The starting design is a 76-residue helical minibinder that lies against the strands and neighbouring loops of a Bacillus recombinase zinc beta ribbon domain-containing protein. All structures and binding effects here are computed rather than measured, and they may be mistaken.

Target: MAVFTGKMICSHCEKLYKRKNERGIFKWVCQGYDNYSSCKRIIVDENRMVEFISRRLKIEERSEENIYNLIMHKVDRIQVSDKNDFIVHMVNQEPMYMKEGQIQY

Starting binder: MLSEEELAALSPEEFAREFEAYHEDQPPPPGAYETFSAALKRKLPGSSRMEIERAMLELFTSDNPAAVLRELIRRQ

Computed backbone of the complex, before any changes:
């Protein structure tokens, strides 16, 4: 099970994002765009999202596998806007609010 | 932070200012999302929980959240 499986929801078409592997770099793409051309092309880089969430949670774990497992269990769902902004809903915590520029590093 | 009832009584312009201020304070106060979403539900009583959640995202991402809220209220 990937870190965001069943959790990333397009705000426009309400379909789930699906995971794509581009030469070992994992991206998430709205199924409404990818399958039906009915939605905007919003691509989310998995590692950058994980890095951002990890930083906000101040995770001190050194193992990448363990970091991904922690995030998989702490994230409830992610709403994705058509401006590539996000609300990350957490299990038992306040949501994280993210602008597209905050993921670029 | 204002209560759910106080937030619900605000004009769209006042609500948008409170919502924007909430995002400038990171980490936000505990329970703030639930309080804002509940207040928004009071302003939009015909809206489902999913519609309220979408509205919260729209208010966050918009360049003019007061206008977004005015339109949502008008559609009730």

Binder helices 2 and 3, with the loop between them, meet target H89, E94, P95 and Y97. Helix 4 crosses target Q79, S81, D85 and I87, reaches Y97 to K99, and forms salt bridges with target R77 and E14. Each step edits the template, meaning the best binder so far, and is compared with it.

Step 1 makes P27N, E51Q and T61V. Binder P27 and E51 have no steady target contacts, while T61 packs on target S81 and D85 and hydrogen bonds to D85 and, through backbone, to K83. The trio is expected to strengthen the complex, and it becomes the template. N27 and Q51 also lack steady contacts, and V61 keeps only the packing on D85. Those hydrogen bonds appear dispensable, but no single edit can take the credit.

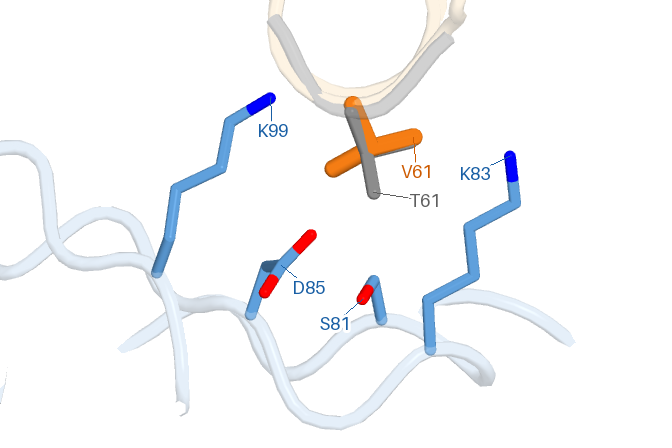
T61V beside target S81, K83, D85 and K99, with the old side chain gray, the new one orange and target residues blue. Here and below, any dashes link polar atoms that lie close in one sampled model; a bond that most other predictions lack is treated as absent in the text.

Step 2 combines R54F, L57M and S62D. Binder R54 forms the salt bridge with target E14, L57 packs on target Q79, S81 and I87, and S62 grazes target K83. The model leaves the interface about as strong as before, so the template stays. F54 packs on target S11 and E14, M57 adds S11, V80 and F86 to its partners, and D62 still only brushes K83. Extra packing may offset the lost salt bridge.

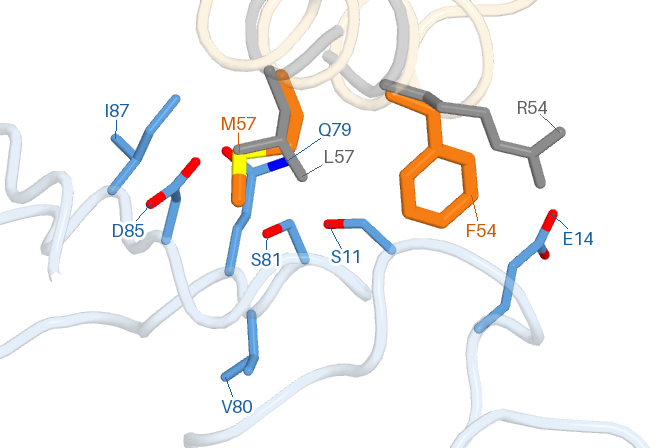
L57M and R54F with target S11, E14, Q79, V80, S81 and I87.

Step 3 brings E53D, V61A and S62G. Binder E53 pairs with target R77 and meets Q79 through packing and a backbone hydrogen bond, V61 rests on target D85, and S62 skims target K83. This variant is predicted to bind far worse. It has no reliable placement on the target, so there are no new contacts to read. All three side chains shrink, and we cannot tell which loss matters.

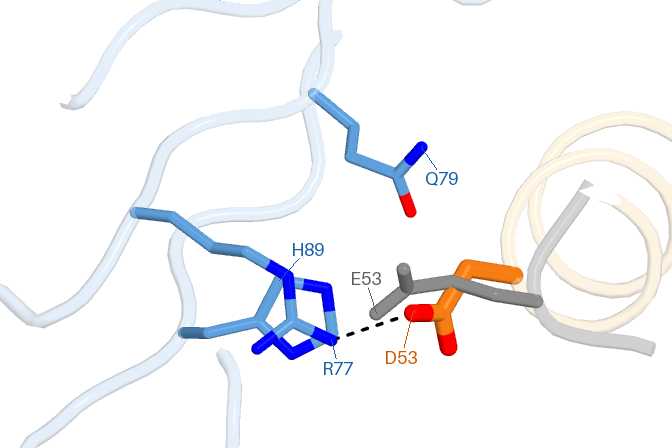
E53D near target R77, Q79 and H89.

Step 4 is F60N alone. Binder F60 packs against target I87, Y97, M98 and K99, with a backbone hydrogen bond to K99. The computed verdict is strongly detrimental. The model cannot settle on a bound arrangement, probably because a small polar amide cannot replace a phenyl ring on this largely nonpolar patch.

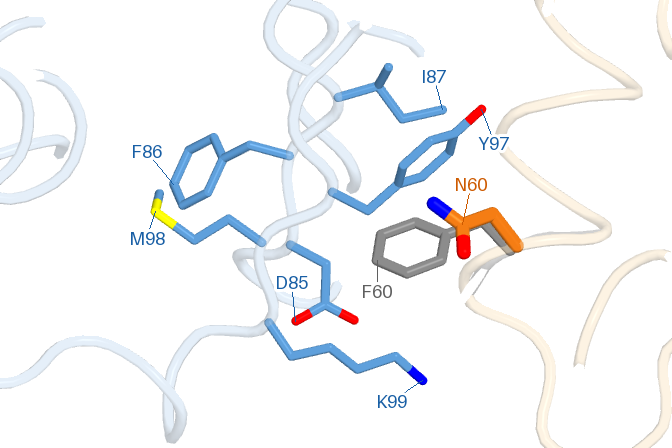
F60N, laid onto the earlier design's pose, with target I87, Y97, M98 and K99.

Step 5 makes F60W, enlarging the ring that lies on target I87 and Y97 to K99. I read the prediction as a large loss for binding. W60 touches the same four residues but loses the backbone hydrogen bond. Binder M50 gains target E14, while binder P28 leaves target E94 and binder L57 leaves target Q79. The larger ring seems to shift the binder, suggesting that shape matters as well as hydrophobicity.

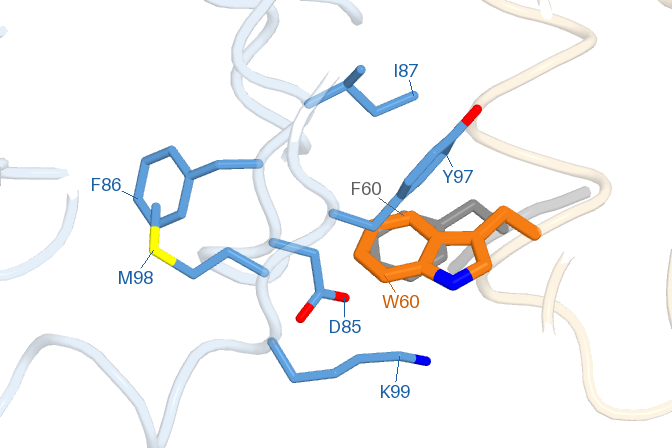
F60W against target I87, Y97, M98 and K99.

Step 6 applies Y22K, P30D and Y33I. Binder Y22 hydrogen bonds to target E94 and Y97 and packs on Y97, and P30 grazes E94. Binder Y33 packs on target H89 and P95, with a backbone hydrogen bond to E94. The predicted effect on binding is strongly negative. No dependable complex emerges. Losing two aromatic rings or adding an acid near E94 could each contribute.

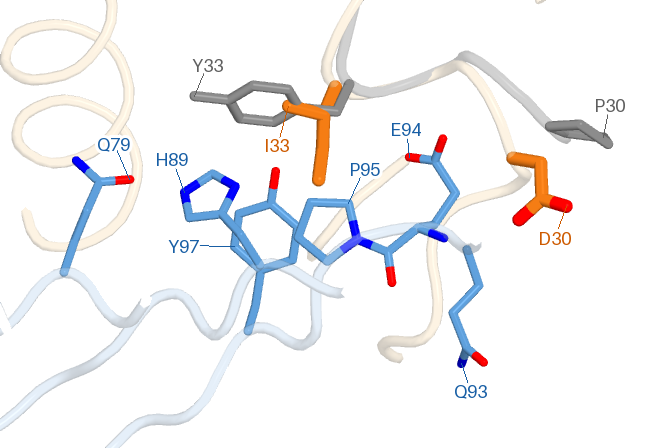
Y33I and P30D, laid onto the earlier design's pose, with target H89, E94, P95 and Y97.

Step 7 takes E53D by itself, shortening the acid that meets target R77 and Q79. It is expected to leave the complex about as stable, and the template is kept. D53 retains the salt bridge and backbone hydrogen bond but no longer packs on Q79. Elsewhere, binder M50 gains target E14 and binder F60 loses target I87. Either acid apparently serves, so the loss in step 3 probably involves the other edits or their combination.

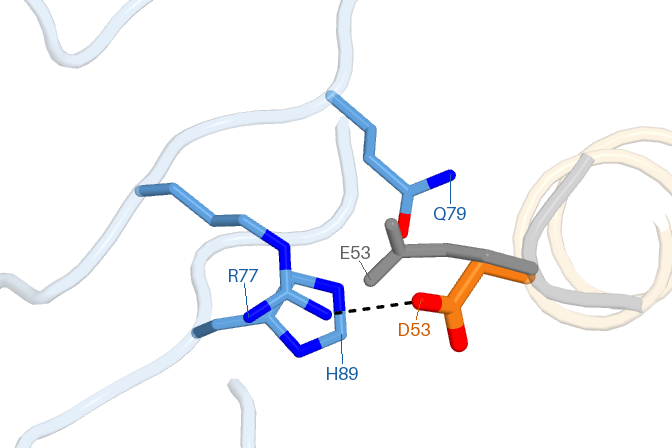
E53D with target R77, Q79 and H89.

Step 8 is F60A, which removes the ring from target I87, Y97, M98 and K99. The model says this greatly weakens the interface. A60 reaches only Y97. The binder also loses its hydrogen bonds from Y22 to target E94 and from E53 to target Q79, plus the salt bridge to target E14, and binder R49 nears the like-charged target R77. The ring may help position the whole binder.

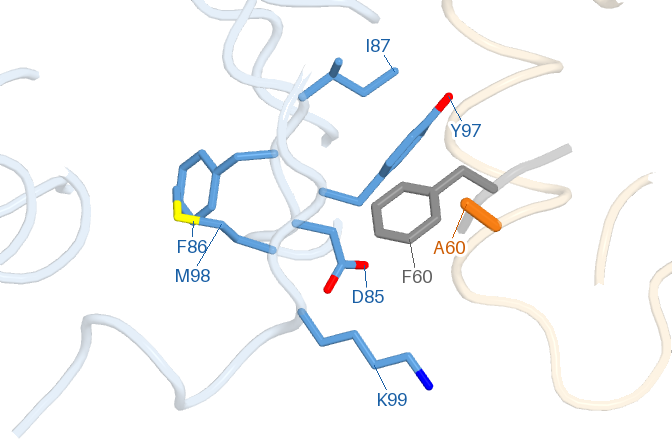
F60A facing target I87, Y97, M98 and K99.

Step 9 joins Y33F, M50F and F60N. Binder Y33 lies on target H89 and P95, M50 lightly touches target E14, and F60 covers the patch around target Y97. Here the variant is predicted to bind much worse. Its position on the target is uncertain. F60N alone does the same, so we learn little about the other two edits.

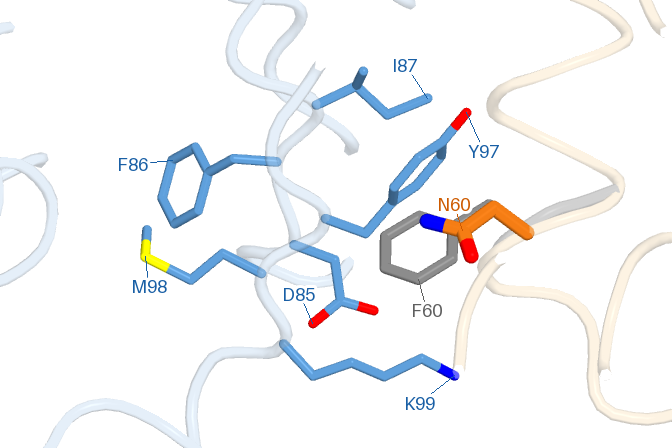
F60N, laid onto the earlier design's pose, beside target I87, Y97, M98 and K99.

Step 10 makes M56E, L57R and F60M. All three original binder residues meet target I87: M56 faintly, L57 along with Q79 and S81, and F60 along with Y97 to K99. The modelled verdict is severely detrimental. No convincing bound structure forms. Two new charges beside an isoleucine are plausibly costly, though the ring is lost at the same time.

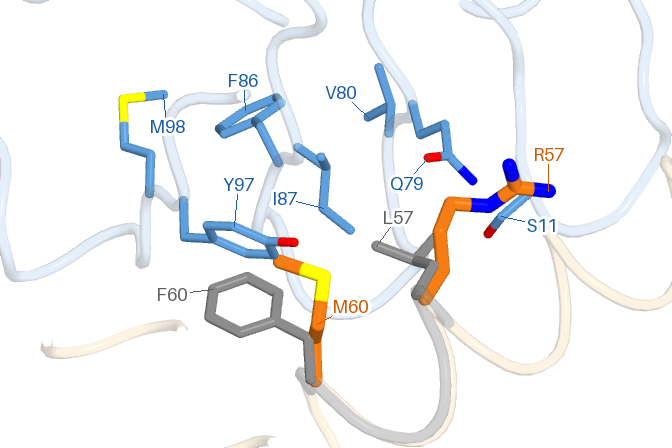
F60M and L57R, laid onto the earlier design's pose, with target Q79, I87, Y97 and M98.

Step 11 combines G31Q, E53D and R54H. Binder G31 makes a backbone hydrogen bond to target E94, while E53 and R54 pair with target R77 and E14. As I read the model, this is a loss for binding. Q31 and D53 preserve their contacts, but H54 trades the salt bridge for packing and a hydrogen bond at target S11. Binder Y22 loses its hydrogen bond to E94, and P28 its packing there. E53D alone is neutral, casting suspicion on the other edits, although step 2 gives up the same salt bridge without net cost.

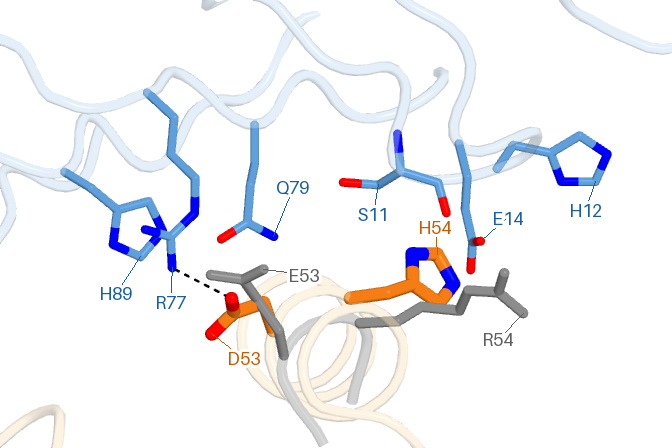
E53D and R54H with target S11, E14, R77 and Q79.

Step 12 brings Y22F, A32G and Y33L. Binder Y22 hydrogen bonds to target E94 and Y97, A32 and Y33 make backbone hydrogen bonds to E94, and Y33 packs on target H89 and P95. The computed effect on binding is sharply negative. The variant cannot be placed with confidence. It loses the Y22 hydroxyl and the Y33 ring, and glycine may loosen helix 3, but these costs cannot be separated.

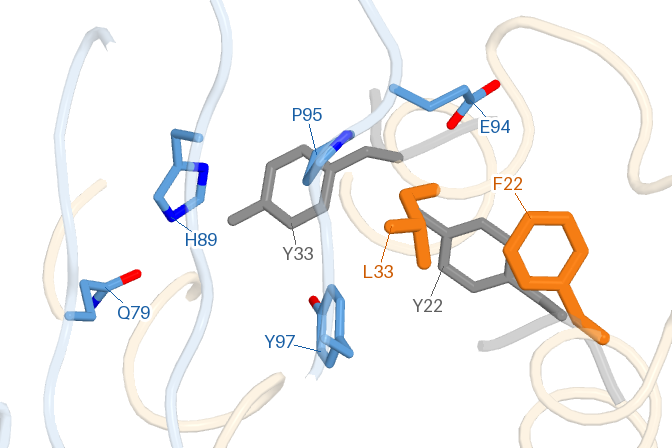
Y33L and Y22F near target H89, E94, P95 and Y97.

Step 13 is the single edit Y33E, replacing the ring on target H89 and P95. It is expected to weaken the complex greatly. No trustworthy arrangement is found. Glutamate offers no flat face for these target rings and brings negative charge near target E94, and either could explain the result.

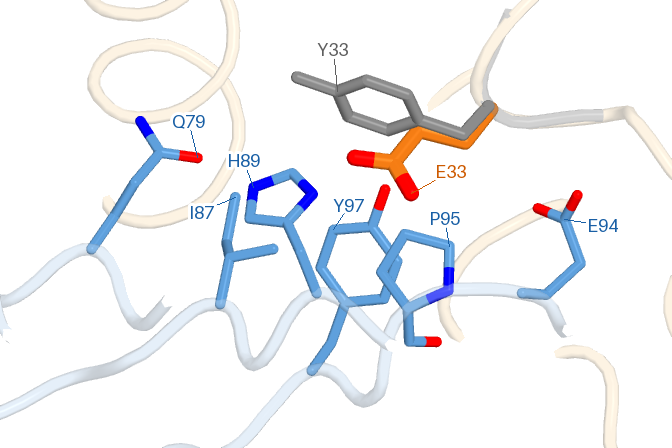
Y33E, laid onto the earlier design's pose, with target H89, E94 and P95.

Step 14 applies Y33F, L57V and V61F. Binder Y33 touches target H89, E94 and P95, L57 spans target Q79, S81 and I87, and V61 sits on target D85. The model says the set weakens the interface. F33 loses H89 and V57 keeps only I87, while F61 spreads over target S11, Q79, S81 and D85 to I87. Binder D63 gains a salt bridge with target K83, but the salt bridge to target E14 and the hydrogen bond to Q79 disappear. The bulky F61 may reseat helix 4 without repaying the losses around it.

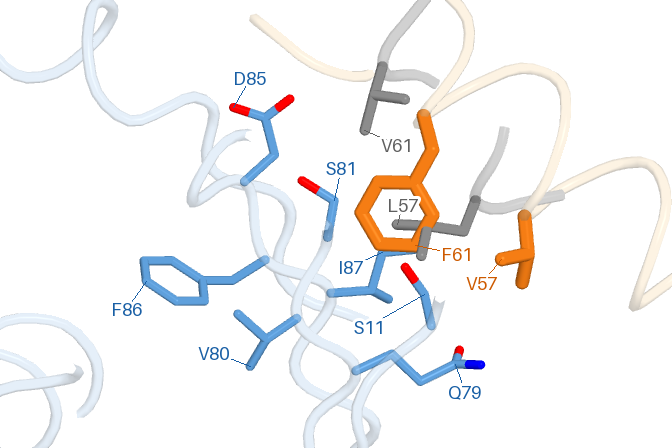
V61F and L57V with target S11, Q79, S81, D85, F86 and I87.

Step 15 is H23L. Binder H23 packs on target Y97. This variant is predicted to bind far better, and it becomes the template. L23 packs on the same tyrosine, binder Y22 adds packing on target E94, and binder G31 loses its backbone hydrogen bond there. These small changes hardly explain so large a gain. Leucine may be easier to bury against the ring than polar histidine, and it may also steady helix 2.

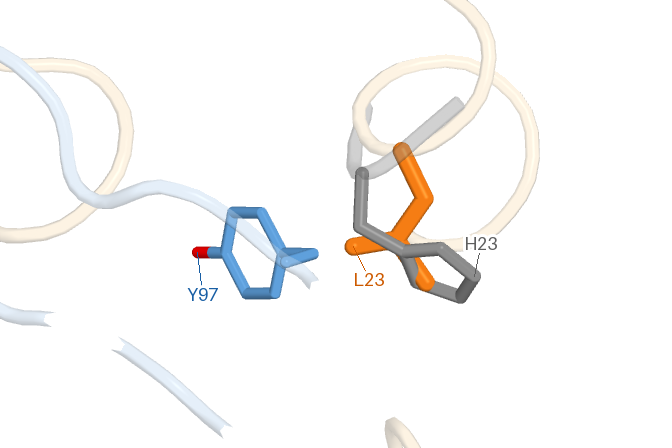
H23L beside target Y97.

Step 16 makes V61A. In the new template, binder V61 packs on target K83 and D85. The computed verdict is detrimental. A61 keeps only D85, and binder Y22 and P28 stop packing on target E94, although binder G31 regains its hydrogen bond and F60 reaches D85. Alanine is probably too small to cover this edge, which may also contribute to step 3.

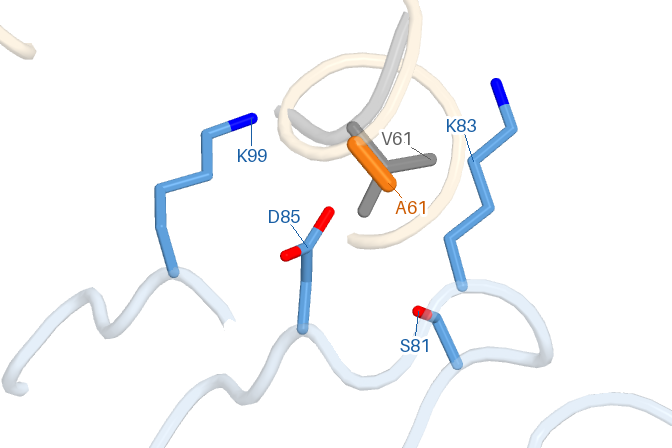
V61A with target S81, K83, D85 and K99.

Step 17 takes F60M alone, swapping the ring on target I87 and Y97 to K99 for a flexible nonpolar chain. I read this as a major predicted loss for binding. M60 holds only I87 and Y97. Binder V61 takes over the contacts with K99, and binder Y22 loses its hold on Y97. Hydrophobicity without the ring's shape again seems insufficient.

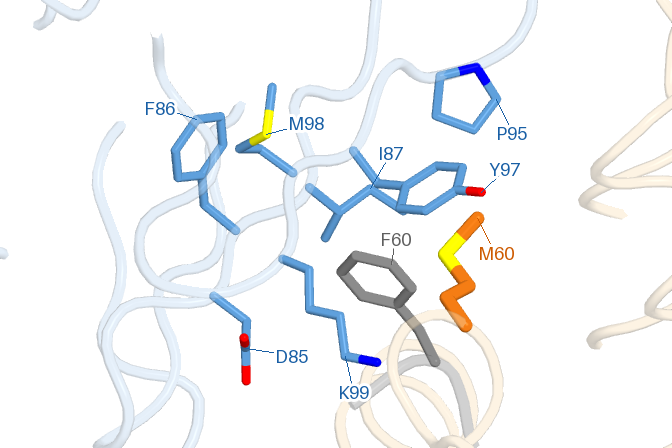
F60M against target I87, Y97, M98 and K99.

Step 18 is F60Q, at the ring that contacts target I87, Y97, M98 and K99. The predicted effect on binding is strongly negative. The model finds no credible placement. Glutamine is longer than asparagine but likewise polar, and presumably fits this patch poorly too.

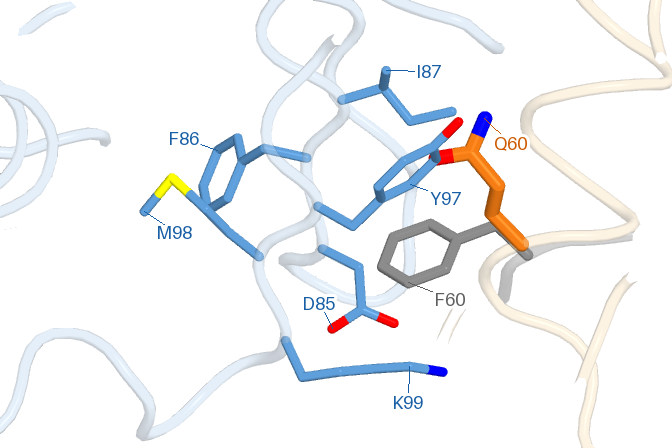
F60Q, laid onto the earlier design's pose, with target I87, Y97, M98 and K99.

The best design overall is the template from step 15, carrying H23L, P27N, E51Q and T61V. It is predicted to bind far better than the start, with a confidently modelled interface.

Final binder: MLSEEELAALSPEEFAREFEAYLEDQNPPPGAYETFSAALKRKLPGSSRMQIERAMLELFVSDNPAAVLRELIRRQ

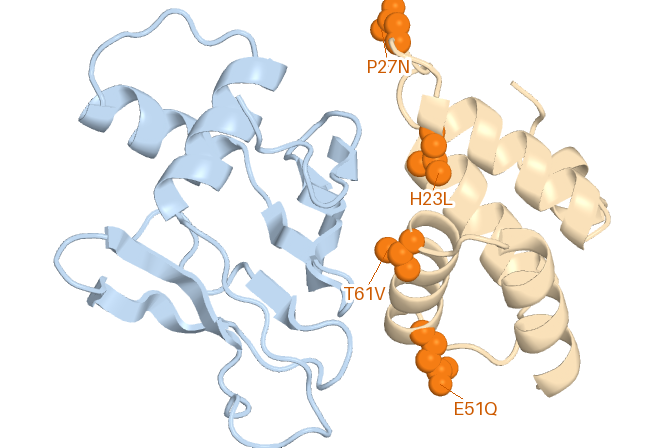
The whole final complex, with the target pale blue, the binder pale orange and the side chains that differ from the start as orange spheres.

For this target, the predictions favor close-fitting nonpolar side chains around its Y97 and I87. Binder position 60 needs phenylalanine, since the smaller, larger, flexible and polar replacements all fare far worse. Position 23 prefers leucine to histidine against Y97. Tyrosine is worth keeping at 33, on target H89 and P95, and at 22, where it hydrogen bonds to target E94 and Y97, though position 22 is never changed alone.

Along helix 4, the predictions support either acid at binder 53 for target R77, leucine or perhaps methionine at 57 over target I87, and valine over alanine at 61 beside target K83 and D85. Arginine at 54 pairs with target E14 but may be replaceable. They argue against exchanging the phenyl ring at 60, putting an acid at 33 and, more tentatively, introducing charges beside target I87.